# Designing a minibinder against a fungal ATP/GTP-binding protein

An arginine with aspartates nearby gave this binding site its distinctive mix of charges. The target was an ATP/GTP-binding protein from leotiomyceta, possibly a single domain, and the 64-residue binder met it with two helices and their connecting loop. All structures and binding effects described here were predicted by computation, and none was measured.

Target sequence: MAAPEQQPSKPVIPDVLVPLLQRTEADPRPIVVMTCGIAGAGKSTLAKAIAASPHNFTRLSIDNILFSRHGLYGTDYPPSLLATYQDEADSIFHSETKSQLLEKINLVLDRAFYAKADRDEYRSLAEQAGARVVLVFLEASRDVLWRRIQQRKAAGRDADSALEIPEELLDSYLAGFERPVGEGEVVLQVA

Starting binder, the initial lead: MSVAEERREAEERLAALQRAHPGFQEILERTGLGNTPINVDATRSYERSLDQLREIFADLDRRE

This is the structural model for those sequences.
């Protein structure tokens, strides 16, 4: 019996994205990759793969900003400070994005980009700075997301995205997520 | 799209958003997962969507 086919243990950059990550003589603009997807979809894994590639991308992660500055909700700061710390992380991410755009370097903006307003804002910011945007939507069904969340829980957690997420919270994310439509997105189906 | 159709669409978005929002903080507290890193966009998405809807409704009210 042939062994079941195994996916690579580490994600690679999907072939559809590879030509989009290259600055060329025909289009020498800096490239800004914006990741988009619900928790469990693999956005941070993809962003890290892009940053590790020979295309010279710098990764900015909004979740790491909050975690590195303030640690864990409930333990390291009370619920009453959550909104303040989220606003702070958002402001720092925004300021650092603007700063990096002045450097004319390739960026991967590692955040969920759940809201269309945020996607519009960052696309405008990047394009005004002379960059071109690659919006990558990591699309997964609820069952796939739930399975991946549970798999990450069993394998241990890290700061990026492998959180212990109750099923009720995943349902809330799914209900509130503003899926990109007609935004020039590259859709990656996550299994 | 007519004003009436735009209003209906916005009301459906608001209803969907309200059904989805039992409060992220409330969920975390109820489930005992208050000791976890926070996903900034996921927990803020509701407020930004609500602000966008407020602007849409204000525009529709002016056009009616």
């Amino acid at each position: 019996m042939a062994a079941p086919e195994q996916q690579p243990s580490k994600p690679v950059i999907p072939d559809v994205l590879v030509p989009l990550l290259q600055r060329t003589e025909a289009d020498p603009r800096p490239i800004v990759v914006m990741t988009c997807g619900i928790a469990g979809a693999g956005k941070s894994t993809l962003a890290k793969a892009i940053a590790a590639s020979p295309h010279n991308f710098t990764r900015l992660s909004i979740d790491n900003i909050l975690f590195s500055r303030h640690g864990l909700y409930g333990t390291d700061y009370p619920p009453s400070l959550l909104a303040t710390y989220q606003d702070e992380a958002d402001s720092i991410f925004h300021s650092e994005t603007k700063s990096q755009l002045l450097e004319k370097i390739n960026l991967v903006l590692d955040r969920a980009f759940y809201a269309k307003a945020d996607r519009d804002e960052y696309r405008s910011l990047a394009e005004q700075a002379g960059a071109r945007v690659v919006l990558v939507f990591l699309e997964a069904s609820r069952d796939v997301l739930w399975r991946r969340i549970q798999q990450r829980k069993a394998a241990g957690r890290d700061a990026d995205s492998a959180l212990e997420i109750p099923e009720e919270l995943l349902d809330s994310y799914l209900a509130g997520f503003e899926r990109p439509v007609g935004e020039g997105e590259v859709v990656l189906q996550v299994a | 799209m007519s004003v009436a159709e735009e209003r209906r669409e916005a009301e459906e978005r608001l209803a969907a958003l309200q059904r989805a929002h039992p409060g992220f903080q409330e969920i975390l507290e109820r489930t005992g997962l208050g000791n976890t890193p926070i996903n900034v966009d996921a927990t803020r998405s509701y407020e930004r969507s609500l602000d966008q809807l407020r602007e849409i409704f204000a525009d529709l009210d002016r056009r009616e």

Variant 1. Gln25Arg, Asp41Glu and Arg44Ala together were predicted to destabilize the complex. In helix 1, Gln25 had hydrogen-bonded to the backbone of target Pro79. In helix 2, Asp41 had formed a salt bridge with target Arg111, and Arg44 with target Asp87 and Asp90. Alanine could not keep such bridges, a possible cost, but the variant could not be placed reliably.

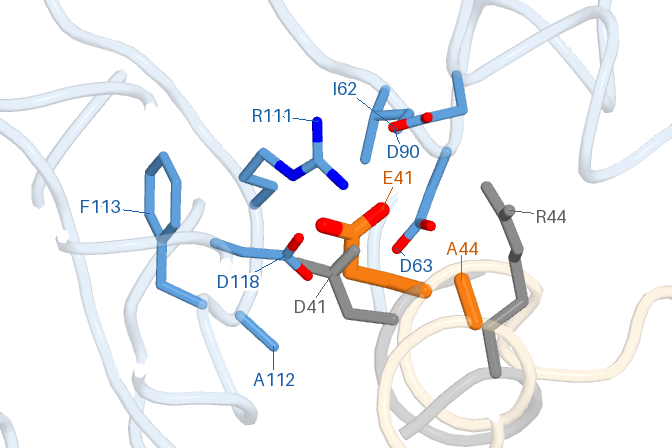
Asp41Glu and Arg44Ala, overlaid on the earlier pose near target Asp90 and Arg111, with old side chains gray, new ones orange and target residues blue. These views use one predicted model apiece and draw its polar contacts as dashes; a bond that most other predictions lack is treated as absent in the text.

Variant 2. Combining Ile38Val, Asp41Gly and Ser49Pro was predicted to destabilize the complex. These helix 2 positions had contacted target Tyr73, Arg111 and Glu178, respectively. No dependable binding geometry emerged, though glycine and proline, both poor helix formers, may have unsettled the helix.

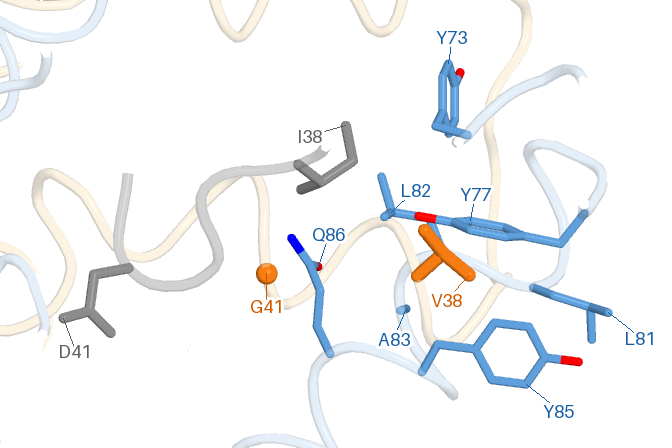
Ile38Val and Asp41Gly, overlaid on the earlier pose near target Tyr73, Leu82 and Gln86.

Variant 3. Phe24Trp, Arg44Lys and Arg48Phe were predicted to be destabilizing. Phe24 had rested against target Leu169, Ser172 and Tyr173, while the two arginines had paired with target aspartates. Removing the charge at position 48 may have hurt, but the new contacts were uncertain.

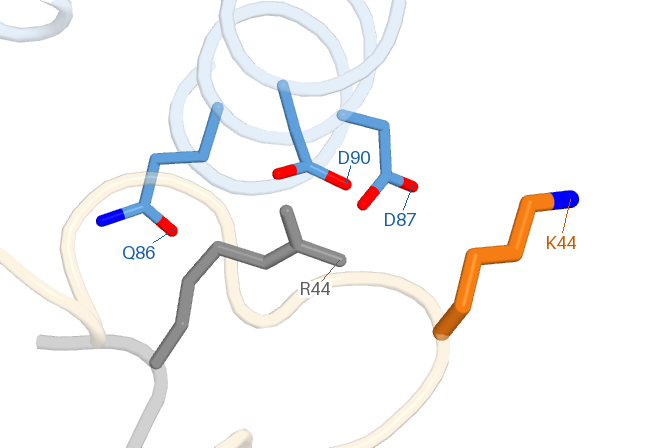
Arg44Lys, overlaid on the earlier pose near target Gln86, Asp87 and Asp90.

Variant 4. With Leu28Trp, Thr36Met and Ser45Leu, the prediction was a destabilized complex. Leu28 and the loop backbone at Thr36 had met target Tyr73, and Ser45 had touched target Tyr114. Three larger side chains might have crowded the interface, although there was no trustworthy pose to confirm it.

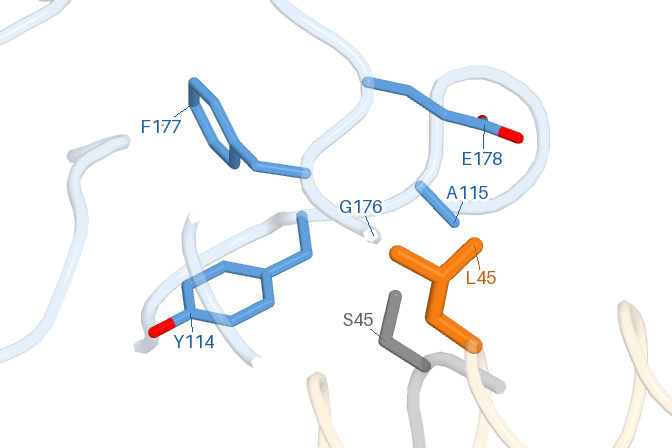
Ser45Leu beside target Tyr114, Ala115 and Glu178.

Variant 5. Ala42Ile alone was predicted to stabilize the complex greatly, and this variant became the current lead. Both side chains lay against target Tyr114 and Tyr173 from helix 2. The larger, branched isoleucine probably filled the space beside these rings more completely, burying more nonpolar surface against the same partners.

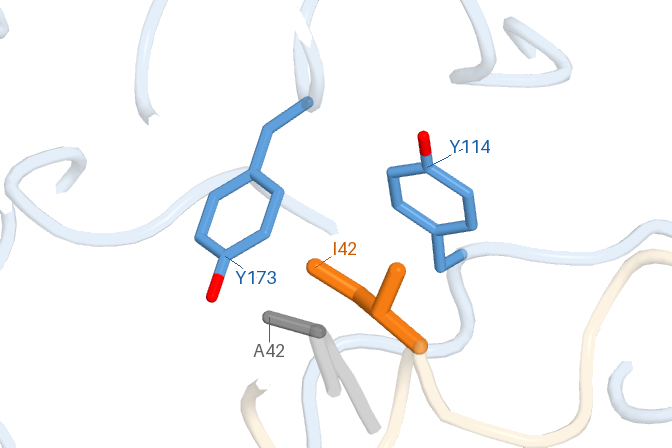
Ala42Ile with target Tyr114 and Tyr173.

Variant 6. Adding Ile27Tyr, Ile38Tyr and Asp41Pro was predicted to destabilize the complex strongly. Tyr27 gained a hydrogen bond to the backbone of target Glu168, and Tyr38 traded target Tyr173 for Tyr73 and Leu169. However, Pro41 lost the salt bridge to target Arg111, and the binder shifted. That disruption may have outweighed the new contacts.

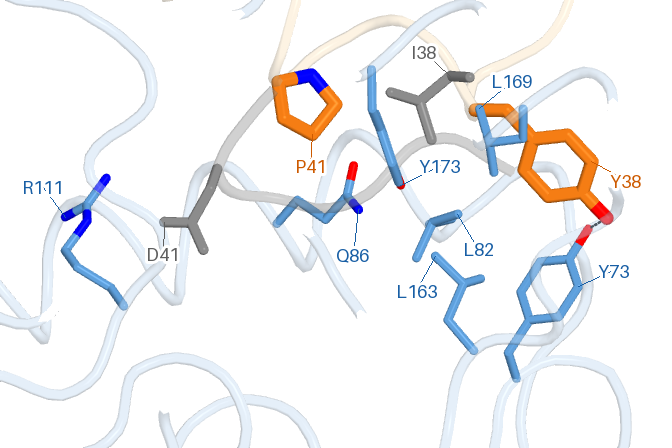
Ile38Tyr and Asp41Pro among target Tyr73, Gln86, Arg111 and Tyr173.

Variant 7. For Ile27Arg, Leu28His and Thr36Phe, a large destabilization was predicted. Positions 27 and 28 lost their light contacts around target Glu168 and Leu169, while Phe36 reached target Pro166. The binder moved, and its Arg13 no longer paired with target Glu178, suggesting that the cost spread along helix 1.

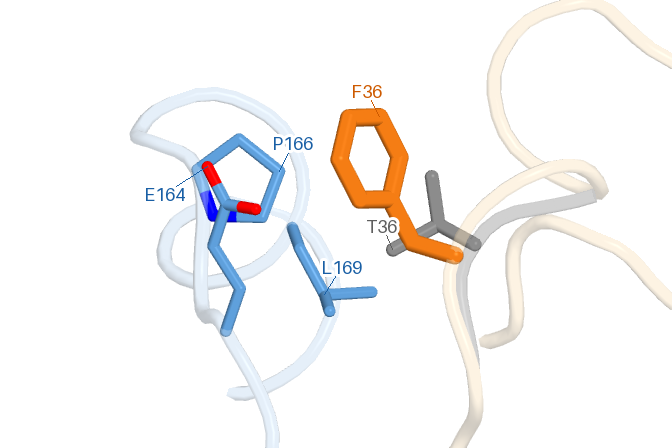
Thr36Phe near target Glu164, Pro166 and Leu169.

Variant 8. Val40Tyr, Arg44His and Ser49Arg were predicted to destabilize the complex severely. Val40 had nestled against target Ile62 and Gln86, Arg44 had paired with target Asp87, and Ser49 had hydrogen-bonded to target Glu178. Added bulk and a mostly neutral histidine were plausible liabilities, but the variant's placement remained unresolved.

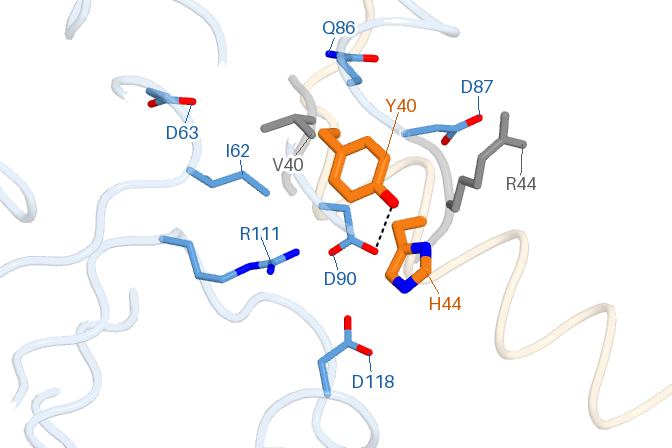
Val40Tyr and Arg44His near target Ile62, Gln86 and Asp87.

Variant 9. Pro37Ala, Asp41Glu and Gln52Gly left predicted stability essentially unchanged and were not kept. Ala37 exchanged contact with target Tyr73 for a backbone hydrogen bond to target Asp160. Glu41 gave up target Arg111 but hydrogen-bonded to target Tyr114, and Gly52 lost the bond to target Asp120. Gains and losses may have cancelled.

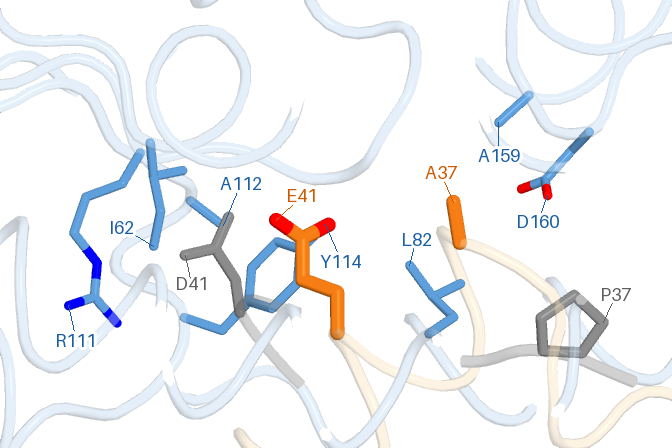
Asp41Glu and Pro37Ala with target Arg111, Tyr114 and Asp160.

Variant 10. Together, Asn35Lys, Ile38Glu and Glu55Asp were predicted to stabilize the complex, and all three entered the current lead. Where Asn35 had grazed target Tyr73, Lys35 lay against target Pro79. Glu38 replaced packing against target Tyr173 with a hydrogen bond to target Tyr114. Position 55 made no lasting contact before or after. Either new interaction could have helped, but neither was isolated.

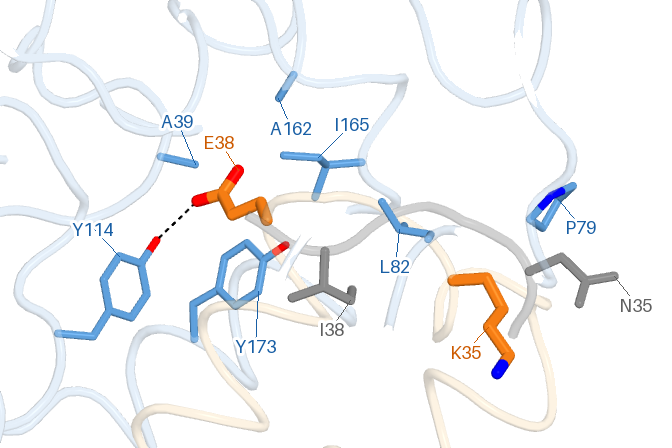
Ile38Glu and Asn35Lys near target Pro79, Tyr114 and Tyr173, with the old binder overlaid on the new pose.

Variant 11. The mutations Arg30Glu, Ile42Phe and Arg48Lys were predicted to be strongly destabilizing. Glu30 lost the salt bridge to target Glu168, which its reversed charge would tend to repel. Phe42 still met target Tyr114 and Tyr173 and added Gly176, but may have fitted less well. Lys48 kept a bridge to target Asp118 and added Glu121. No single cause could be separated.

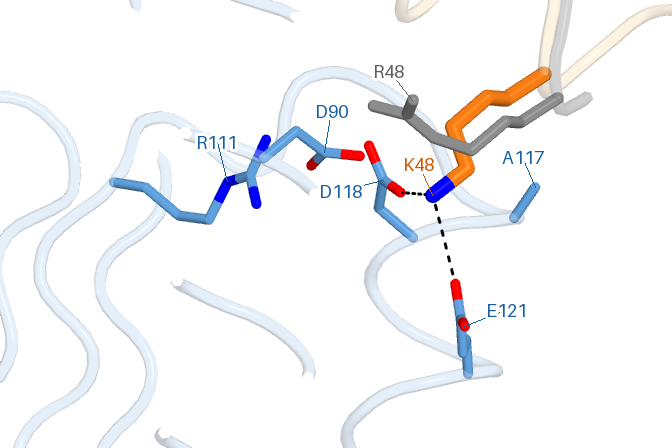
Arg48Lys among target Asp90, Arg111, Asp118 and Glu121.

Variant 12. Glu12Ala, Pro22Ala and Ile27Val, all in helix 1, were predicted to stabilize the complex and were carried forward. Positions 12 and 22 had no persistent target partner, and Val27 retained target Glu168 and Leu169. Other contacts were both gained and lost, offering no clear explanation. Alanine's preference for helices may have contributed.

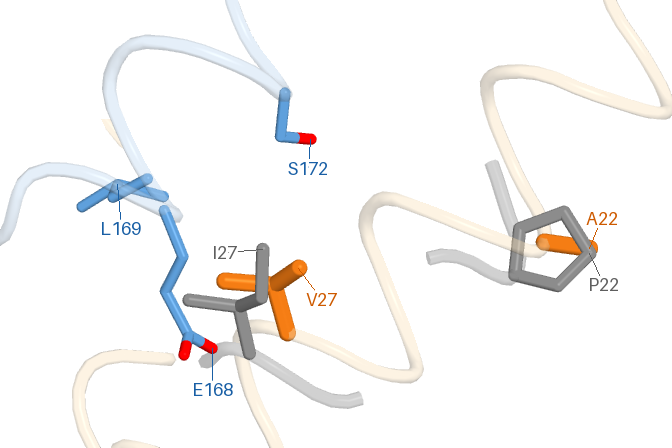
Ile27Val and Pro22Ala, shown with target Glu168, Leu169 and Ser172.

Variant 13. Introducing Lys35Leu, Ser45His and Tyr46Gln was predicted to destabilize the complex greatly. Leu35 kept lysine's contacts, and position 46 still only brushed target Tyr114 and Gly176. His45 preserved the hydrogen bond to target Asp118 and added packing there and against target Tyr114 and Ala115. These contacts did not explain so large a setback.

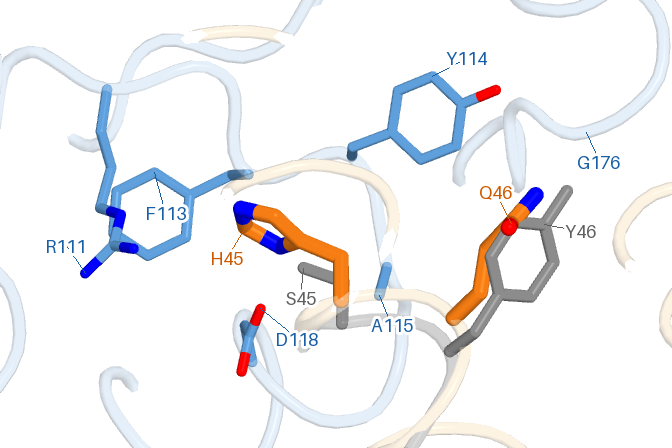
Ser45His and Tyr46Gln near target Tyr114, Ala115, Asp118 and Gly176.

Variant 14. Lys35Leu by itself made no appreciable difference to predicted stability, so the current lead stayed. The backbone hydrogen bond to target Tyr73 and the contact with target Pro79 both survived, suggesting that lysine's charge was dispensable. This pointed to Ser45His, Tyr46Gln or both as the likely trouble in variant 13.

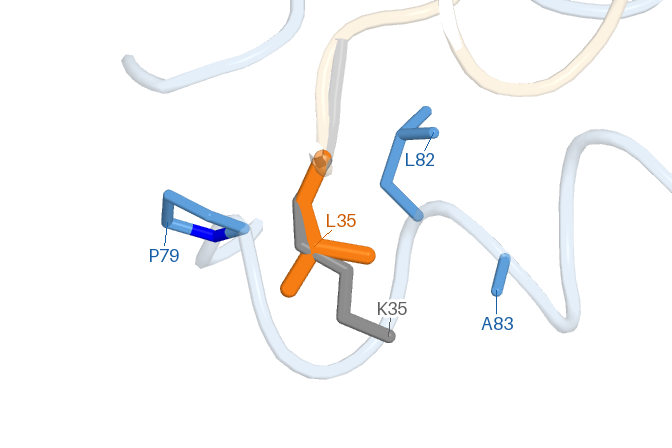
Lys35Leu beside target Pro79, Leu82 and Ala83.

Variant 15. The single mutation Phe24Leu was predicted to destabilize the complex. Phenylalanine had packed against target Leu169 and Tyr173, whereas leucine only skimmed them and Ser172. Hydrophobic character alone seemed insufficient here, probably because the ring's reach and broad face were needed to span the gap from helix 1.

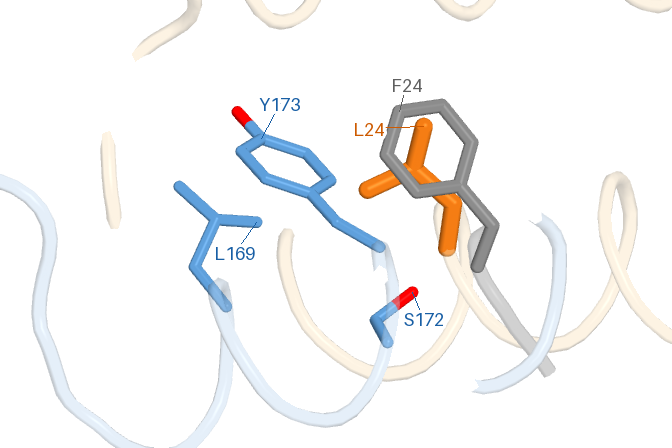
Phe24Leu with target Leu169, Ser172 and Tyr173.

Variant 16. Ala20Arg, Lys35Trp and Pro37Tyr brought a predicted destabilization. Arg20 turned a faint contact with target Ala175 into a hydrogen bond to its backbone, but Trp35 lost target Pro79 and the backbone bond to target Tyr73. Pro37 had touched target Leu66, Tyr73, Leu82 and Leu163, while Tyr37 met only Asp63 and Leu66. Binder Arg13 also lost its bridge to target Glu178. The large rings may have suited this loop-to-helix junction poorly.

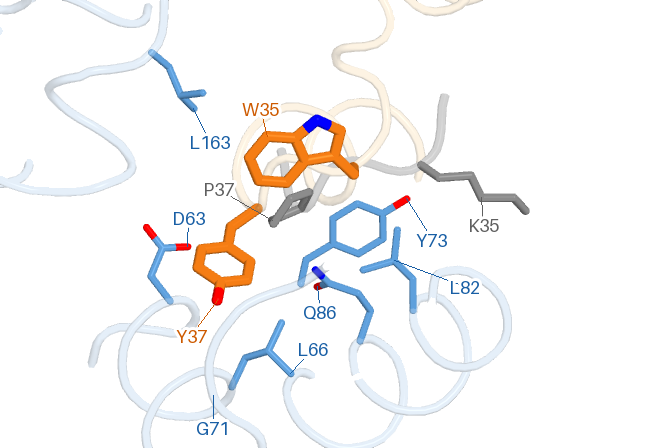
Pro37Tyr and Lys35Trp among target Asp63, Leu66, Tyr73 and Leu82.

The best design was variant 12, predicted to form a far more stable complex than the starting binder. It carried Glu12Ala, Pro22Ala, Ile27Val, Asn35Lys, Ile38Glu, Ala42Ile and Glu55Asp.

Final binder: MSVAEERREAEARLAALQRAHAGFQEVLERTGLGKTPENVDITRSYERSLDQLRDIFADLDRRE

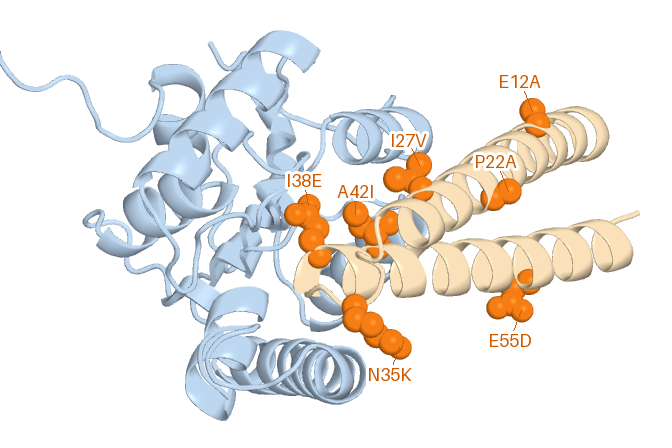
The whole final complex, with the target pale blue, the binder pale orange and side chains that differ from the start as orange spheres.

Above all, the predictions favored well-fitted nonpolar packing around target Tyr114, Leu169 and Tyr173. Single mutations supported isoleucine over alanine at binder position 42 and phenylalanine over leucine at 24. Position 35 accepted either lysine or leucine against target Pro79.

Evidence elsewhere came from combined mutations and was less decisive. It favored compact side chains at binder positions 27, 37, 40 and 45, and complementary charges around them. In the final model, binder Arg13 paired with target Glu178, Arg30 with target Glu168, Arg44 with target Asp87, and Arg48 with target Asp90 and Asp118. Binder Asp41 paired with target Arg111, although one variant lost that bridge at no net predicted cost. The predictions disfavored combinations that reversed the charge at binder position 30, replaced Arg44, put glycine or proline at 41, or brought bulky rings into the loop and the start of helix 2, even when these offered new contacts.